# A minibinder interface on a Desulfobacterales DNA binding domain

The starting design is a 94-residue minibinder that lays its second helix across the target, a DNA binding domain-containing protein from Desulfobacterales. Its first helix adds a small polar contact to one side.

Target sequence: MSKTIQTGNIKDILENIIPISEAPEKISIAEKTLRNWRSQGIYPQLFIKLGGKVFVDLSELAKIVTLQKEEAVEKMKRLGLEY

Starting design: HGKTIAELRQMIRDARKEFKADSAAANAKLEAKLAAVRAAADDPGSEETQAQLFDIKVNNFVEQEFIQKDLEVNIKNSRKAIRRVRRGEPDHHQ

Predicted complex (target, then binder):
Amino acid sequence: MSKTIQTGNIKDILENIIPISEAPEKISIAEKTLRNWRSQGIYPQLFIKLGGKVFVDLSELAKIVTLQKEEAVEKMKRLGLEY
Amino acid sequence: HGKTIAELRQMIRDARKEFKADSAAANAKLEAKLAAVRAAADDPGSEETQAQLFDIKVNNFVEQEFIQKDLEVNIKNSRKAIRRVRRGEPDHHQ
């Protein structure tokens, strides 16, 4: 079952974004790291500026974290750090 | 508003100090999480428990990679700024 949130319009989109200061509570990435990414233009798709405040798209952040974990597992395997 | 070379070099030293502190804190957090899982486990040698320990290690590896990347970016930007100061900021007319 996959109902898109297209009918949700702007409200539904905003429910999937959070202030950058709240992202560390949801995903274990420091606010400092996220702000550095924004400042350097790394992963620009993550960041939404609304009313002078910076928000983070949780779905995009989760994708990045998932890819980083997959890469980490492969790197740890090559380095002999698995059990 | 331009920073001096001495100030930019201090920023590099500060970034390295922060990196060491952040990496050490992440390692301490890793050890605490591993210990907590082991202490709560009925059978620490079970495949289920070992998978939990491995996931904690993977999360730490990712965290350490982010900490390393933060350092690399900060140093790169500070060095770029130093090069601009050494060349002088040429007047670029458009």

All structures here are models, and every reported rise, fall or lack of change in binding is a computational estimate.

Along helix 2, binder F54, V58, F61 and V62 rest on the target helix that runs through Q68 to L79, with F54 reaching target E82 and Y83 beyond it. Binder D55 and N59 meet target K69, and binder E65 pairs with target K75. Farther along, binder F66, D70 and V73 face the target segment from I29 to Q40. On helix 1, binder E18 and D22 form salt bridges with target K32.

Each variant is built on, and compared with, the working design, meaning the best one up to that point. Mutations always refer to the binder. Both chains start with a K69 and a V73, so the chain matters when reading those names.

## The central stretch of helix 2

D55E lengthens the aspartate that forms a salt bridge with target K69. The predicted effect is negative. The complex cannot be modelled with confidence, so the glutamate's contacts are unknown and the cause remains open. The working design keeps D55.

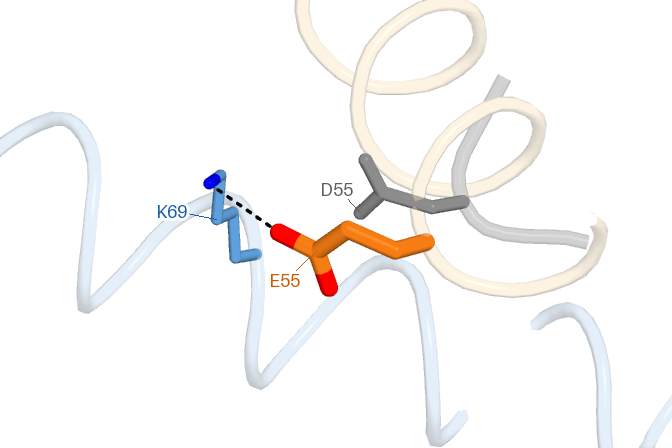
Binder D55E beside target K69, with the old side chain in gray, the new one in orange and target residues in blue. These views use one predicted model apiece and draw its polar contacts as dashes; the text goes by what most predictions agree on, which may be fewer bonds.

F61L replaces an aromatic ring that lies against target A72, K75, M76 and L79. This mutation is expected to reduce affinity. Again no reliable binding arrangement emerges, but leucine is smaller and may cover this broad, largely nonpolar patch less well. F61 stays.

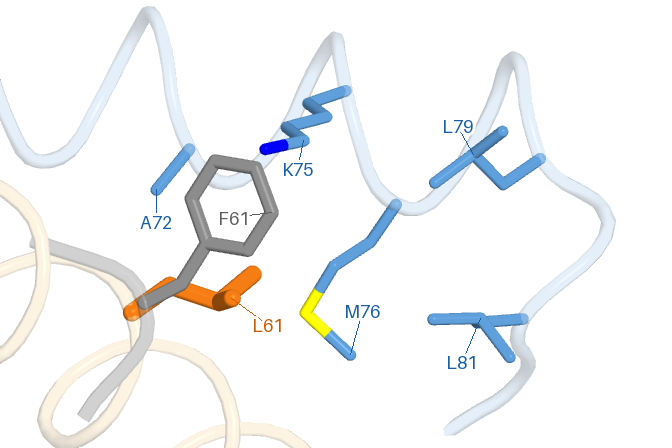
Binder F61L with target A72, K75, M76, L79 and L81.

K57D and D70N are introduced together. Binder K57 rests against target Y83, while binder D70 touches target T33 and hydrogen-bonds to it. Computed binding goes down, and the binder's placement becomes uncertain. One mutation reverses a charge and the other removes one, but their effects cannot be separated. Neither is retained.

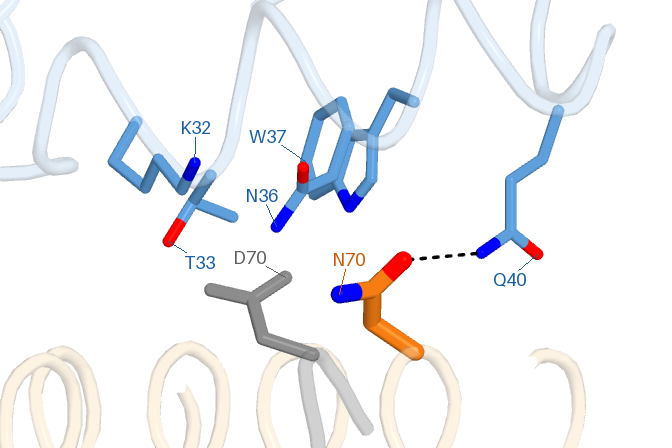
Binder D70N with target K32, T33, N36, W37 and Q40.

## The edge near target Q40

V73D puts a charge in place of the binder valine that contacts target Q40. Predicted affinity is essentially unchanged. The aspartate only grazes Q40, and binder F54 loses its contact with target E82. The valine probably contributes little at this edge, though the working design keeps it for the next comparison.

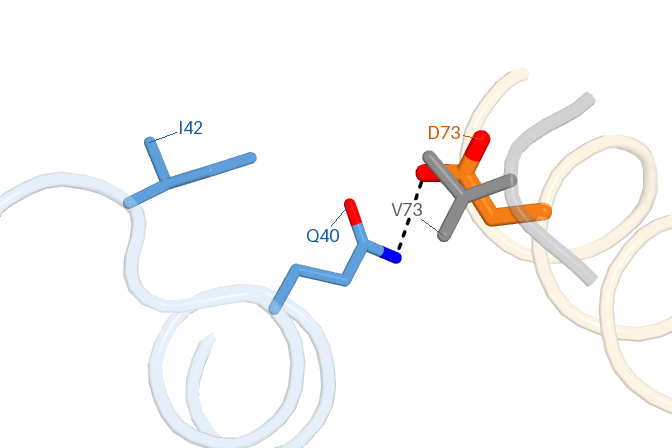
Binder V73D near target Q40 and I42.

V73Y exchanges the same valine, with its contact to target Q40, for a large aromatic residue. The modelled interface improves. Tyrosine lies against target N36 and Q40 and hydrogen-bonds to target S39. Its ring and hydroxyl appear to suit a polar helix face that shorter side chains cannot span. Y73 enters the working design.

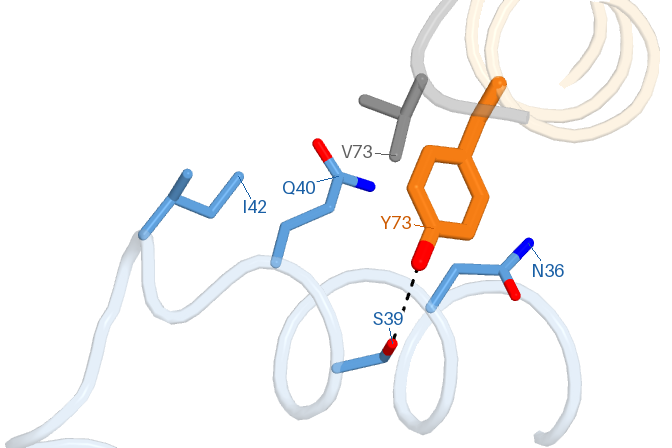
Binder V73Y with target N36, S39, Q40 and I42.

## Helix 2 from target K69 to the W37 region

N59D and K69G are combined in one variant. Binder N59 hydrogen-bonds to target K69, whereas the binder's own K69 has no stable contact with the target. Computed binding rises sharply. D59 now forms a salt bridge with target K69, and G69 remains out of contact. Elsewhere, binder A51 gains a contact with target Y83 and binder F61 loses one with target L81.

The new charge pair is a plausible source of the gain. Removing the binder lysine could also matter, however, and neither mutation is tested alone. Both are carried forward.

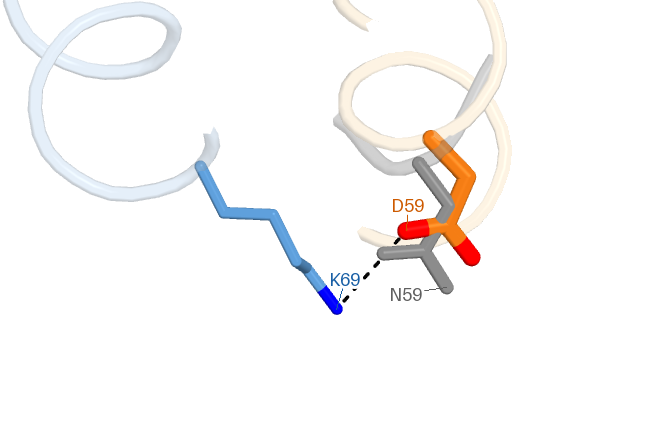
Binder N59D beside target K69.

Y73S shortens the tyrosine that covers target N36, S39 and Q40 and hydrogen-bonds to S39. The predicted effect on binding is negative. Serine makes a hydrogen bond to target Q40 but gives up the ring's packing. A hydroxyl alone seems insufficient, which suggests that the tyrosine's size and reach matter. Y73 is kept.

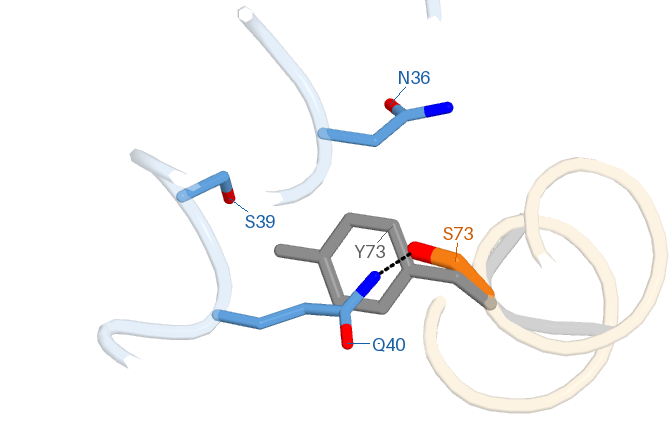
Binder Y73S with target N36, S39 and Q40.

F66H alters the ring that sits among target I29, T33, W37 and Q68. The mutation is expected to enhance affinity. Histidine preserves these contacts and adds a hydrogen bond to target Q68, although binder A51 no longer touches target Y83. The site mixes nonpolar and polar side chains, so a flat ring with hydrogen-bonding nitrogens probably matches it better than a pure hydrocarbon. The working design adopts H66.

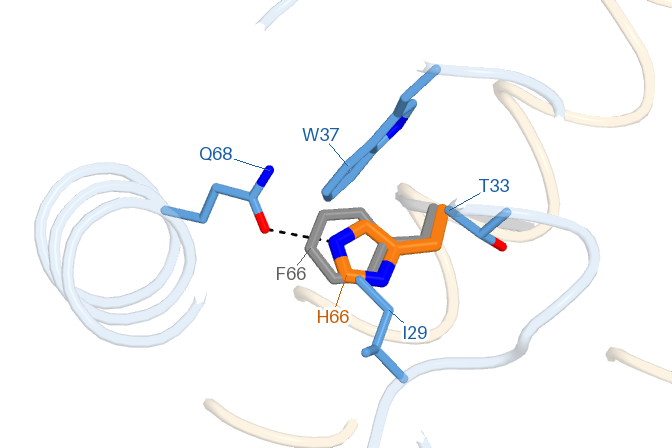
Binder F66H among target I29, T33, W37 and Q68.

## Around target K32 and K69

A15E adds an acid to helix 1, where the alanine makes no lasting target contact. Computed binding stays about level. E15 forms a salt bridge with target K32, but binder D22 loses its own bridge to that lysine and binder E18 no longer packs against it. Binder Q50 also picks up a contact with target Y83. The lysine seems to trade one acidic partner for another with no net benefit, and A15 remains.

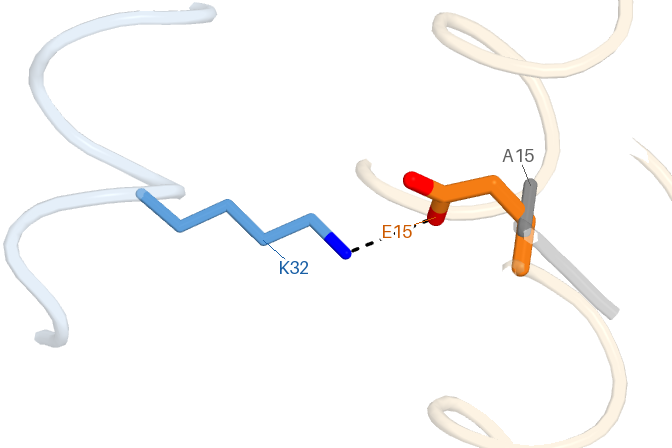
Binder A15E beside target K32.

D59K reverses the charge of the aspartate paired with target K69. The modelled interface deteriorates severely. K59 finds no stable partner and the binder shifts on the target, losing both the salt bridge from binder D55 to target K69 and the contact between binder F54 and target E82. Repulsion between the two lysines is a likely cause, consistent with a preference for negative charge at position 59. D59 is retained.

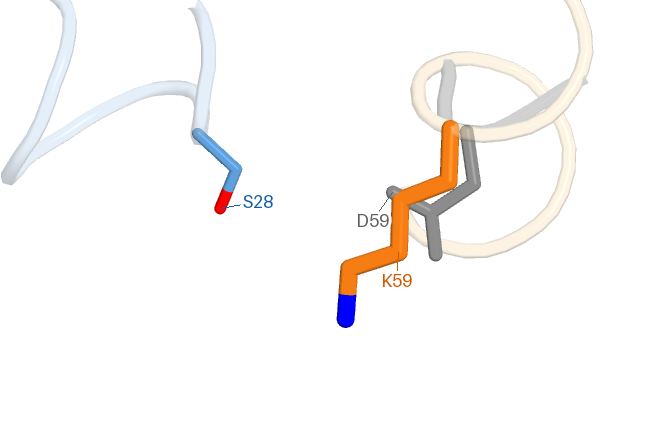
Binder D59K near target S28, with the previous binder superimposed on the new pose.

D55E is now made in the current background, where D55 still forms its salt bridge with target K69. This time the predicted effect is neutral, even though the glutamate holds no consistent contact with the target. The earlier penalty for this mutation thus seems to depend on context, perhaps because binder D59 now supplies target K69 with a partner. D55 stays in place.

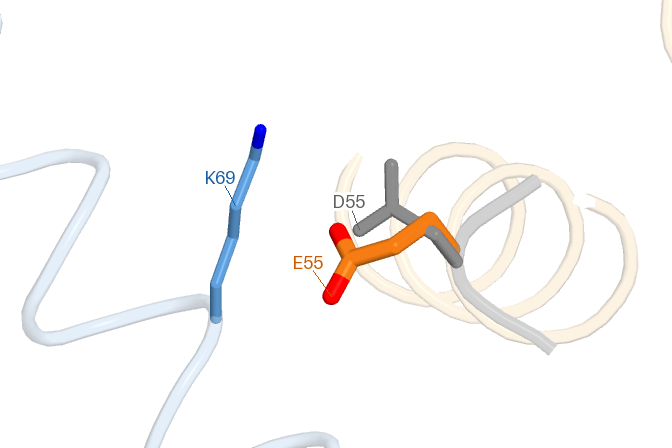
Binder D55E and target K69 in the later background.

## Helix 1 and the N-terminal loop

K20E reverses a charge on helix 1, at a lysine with no persistent target contact. No appreciable change in affinity is predicted. The glutamate is also out of contact, which probably explains the indifference, and the mutation is not adopted.

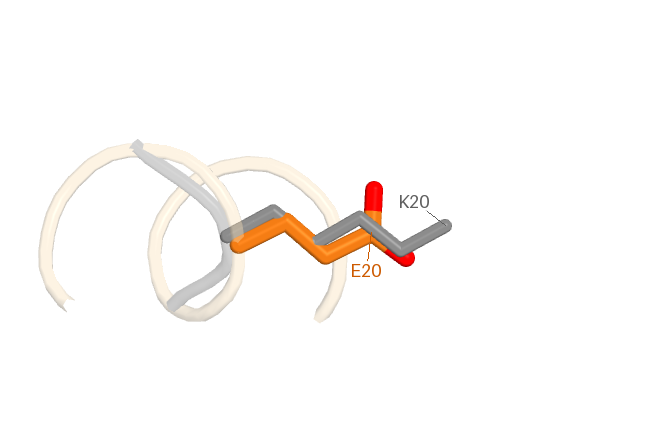
Binder K20E, with no target residue close enough to be drawn.

K3R swaps one basic residue for another in the binder's N-terminal loop, where the lysine does not engage the target. Computed binding holds steady. Arginine does not engage it either, as is reasonable for a conservative change away from the interface. The working design keeps K3.

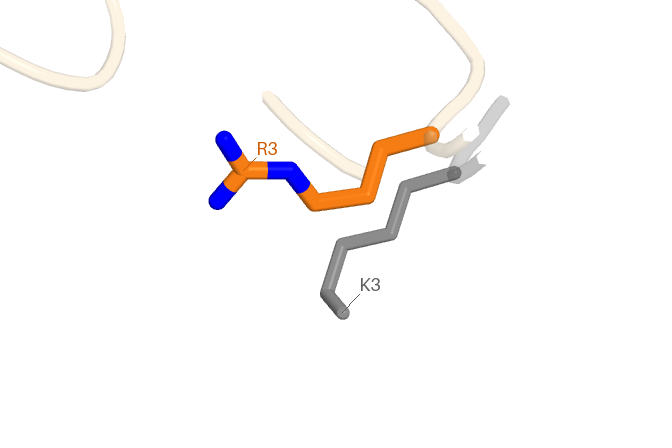
Binder K3R, with no target residue within drawing range.

## The hydrophobic patch and the flanks of helix 2

F61I and V62I change neighbouring residues together. In the working design, binder F61 contacts target A72, K75, M76, L79 and L81, and binder V62 contacts target Q68 and K69. The pair is expected to reduce affinity substantially. I61 reaches only target A72 and M76, while I62 keeps the valine's contacts and adds target A72. Lost coverage at position 61 would agree with the F61L result, but crowding by I62 cannot be excluded. Both mutations are discarded.

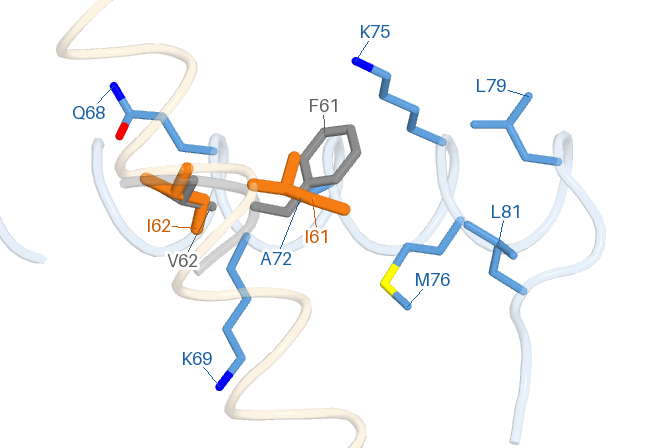
Binder F61I and V62I with target Q68, K69, A72, K75, M76, L79 and L81.

N74T replaces an asparagine on helix 2 that only brushes target N36. The modelled interface is about as good as before. Threonine makes no lasting contact, and the marginal one it gives up was presumably worth little. N74 is left as it is.

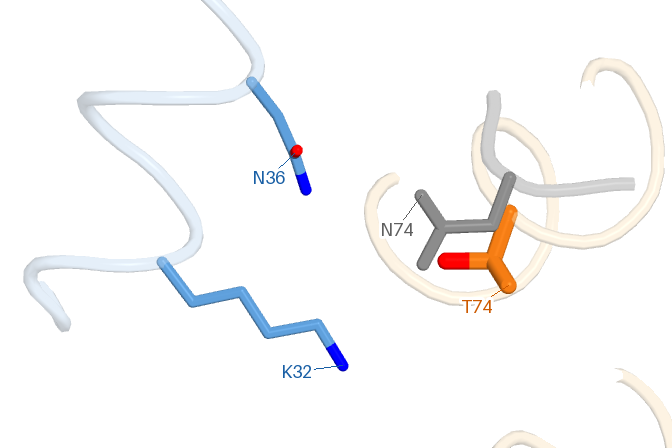
Binder N74T near target K32 and N36.

F61Y adds a hydroxyl to the ring that spans target A72, K75, M76, L79 and L81. Predicted binding is much the same. Tyrosine retains target A72, K75 and M76 but loses both leucines, while binder Q50 gains a contact with target Y83. Taken with the leucine and isoleucine variants, this suggests that an aromatic ring matters more than contact with every part of the patch. F61 is retained.

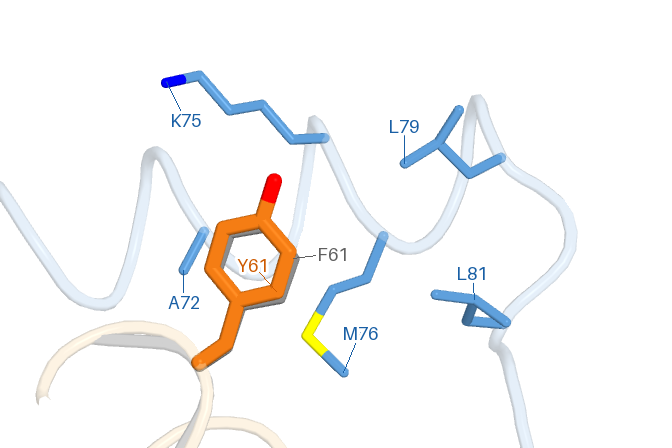
Binder F61Y with target A72, K75, M76, L79 and L81.

D55Q substitutes a neutral amide for the aspartate bridged to target K69. The predicted effect is negligible. Glutamine just grazes the lysine, and binder H66 loses its packing against target Q68. The charge at position 55 appears dispensable in this background, but with no gain the mutation is not kept.

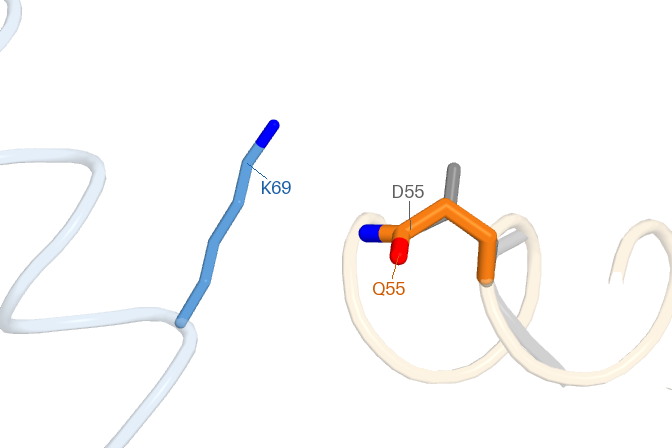
Binder D55Q beside target K69.

D55S replaces the same salt-bridging aspartate with a small polar residue. Computed binding again shows no clear change. Serine has no stable target contact, supporting the inference that binder D59 is a sufficient partner for target K69. The working design keeps D55.

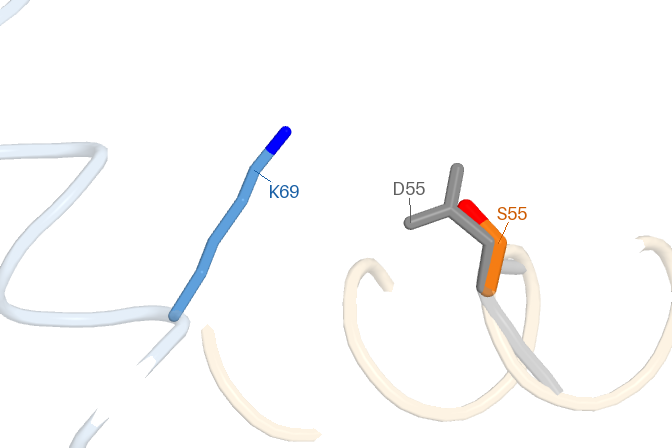
Binder D55S beside target K69.

## The final design and the target's preferences

The best design overall carries N59D, F66H, K69G and V73Y. It is predicted to bind far better than the starting design, and its interface is modelled with confidence.

Final design: HGKTIAELRQMIRDARKEFKADSAAANAKLEAKLAAVRAAADDPGSEETQAQLFDIKVDNFVEQEHIQGDLEYNIKNSRKAIRRVRRGEPDHHQ

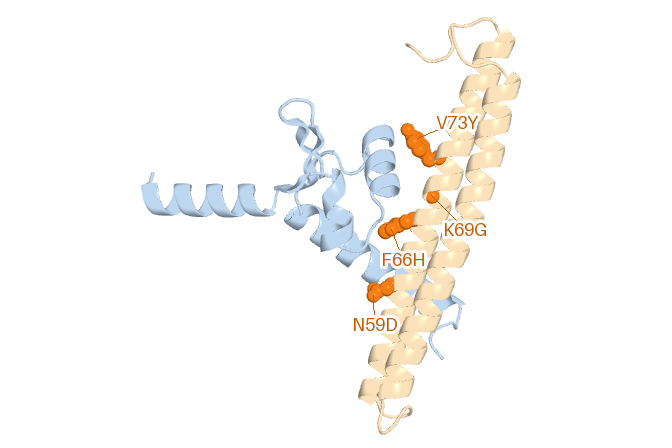
The final complex, with the target in pale blue, the binder in pale orange and the side chains that differ from the start as orange spheres.

The predictions favor a binder helix with an aromatic residue at position 61, phenylalanine or tyrosine, over target A72, K75 and M76. Binder F54, V58 and V62 extend this nonpolar face, though none is varied alone. An acid at position 59 is favored opposite target K69, with the caveat that it arrives together with binder G69. Histidine is preferred to phenylalanine at position 66, where it packs on target W37 and hydrogen-bonds to target Q68. At position 73, the models favor a tyrosine spanning target N36, S39 and Q40.

Other polar contacts persist in the final model: binder E65 with target K75, binder D70 with target T33 and N36, and binder E18 and D22 with target K32. Their individual worth is not established. Position 55 tolerates several polar residues in the later background, and the mutations tried at positions 3, 15, 20 and 74 make little computed difference.

The predictions argue against a positive charge at position 59, a smaller aliphatic residue at position 61, a short side chain in place of Y73, and the combination of K57D with D70N.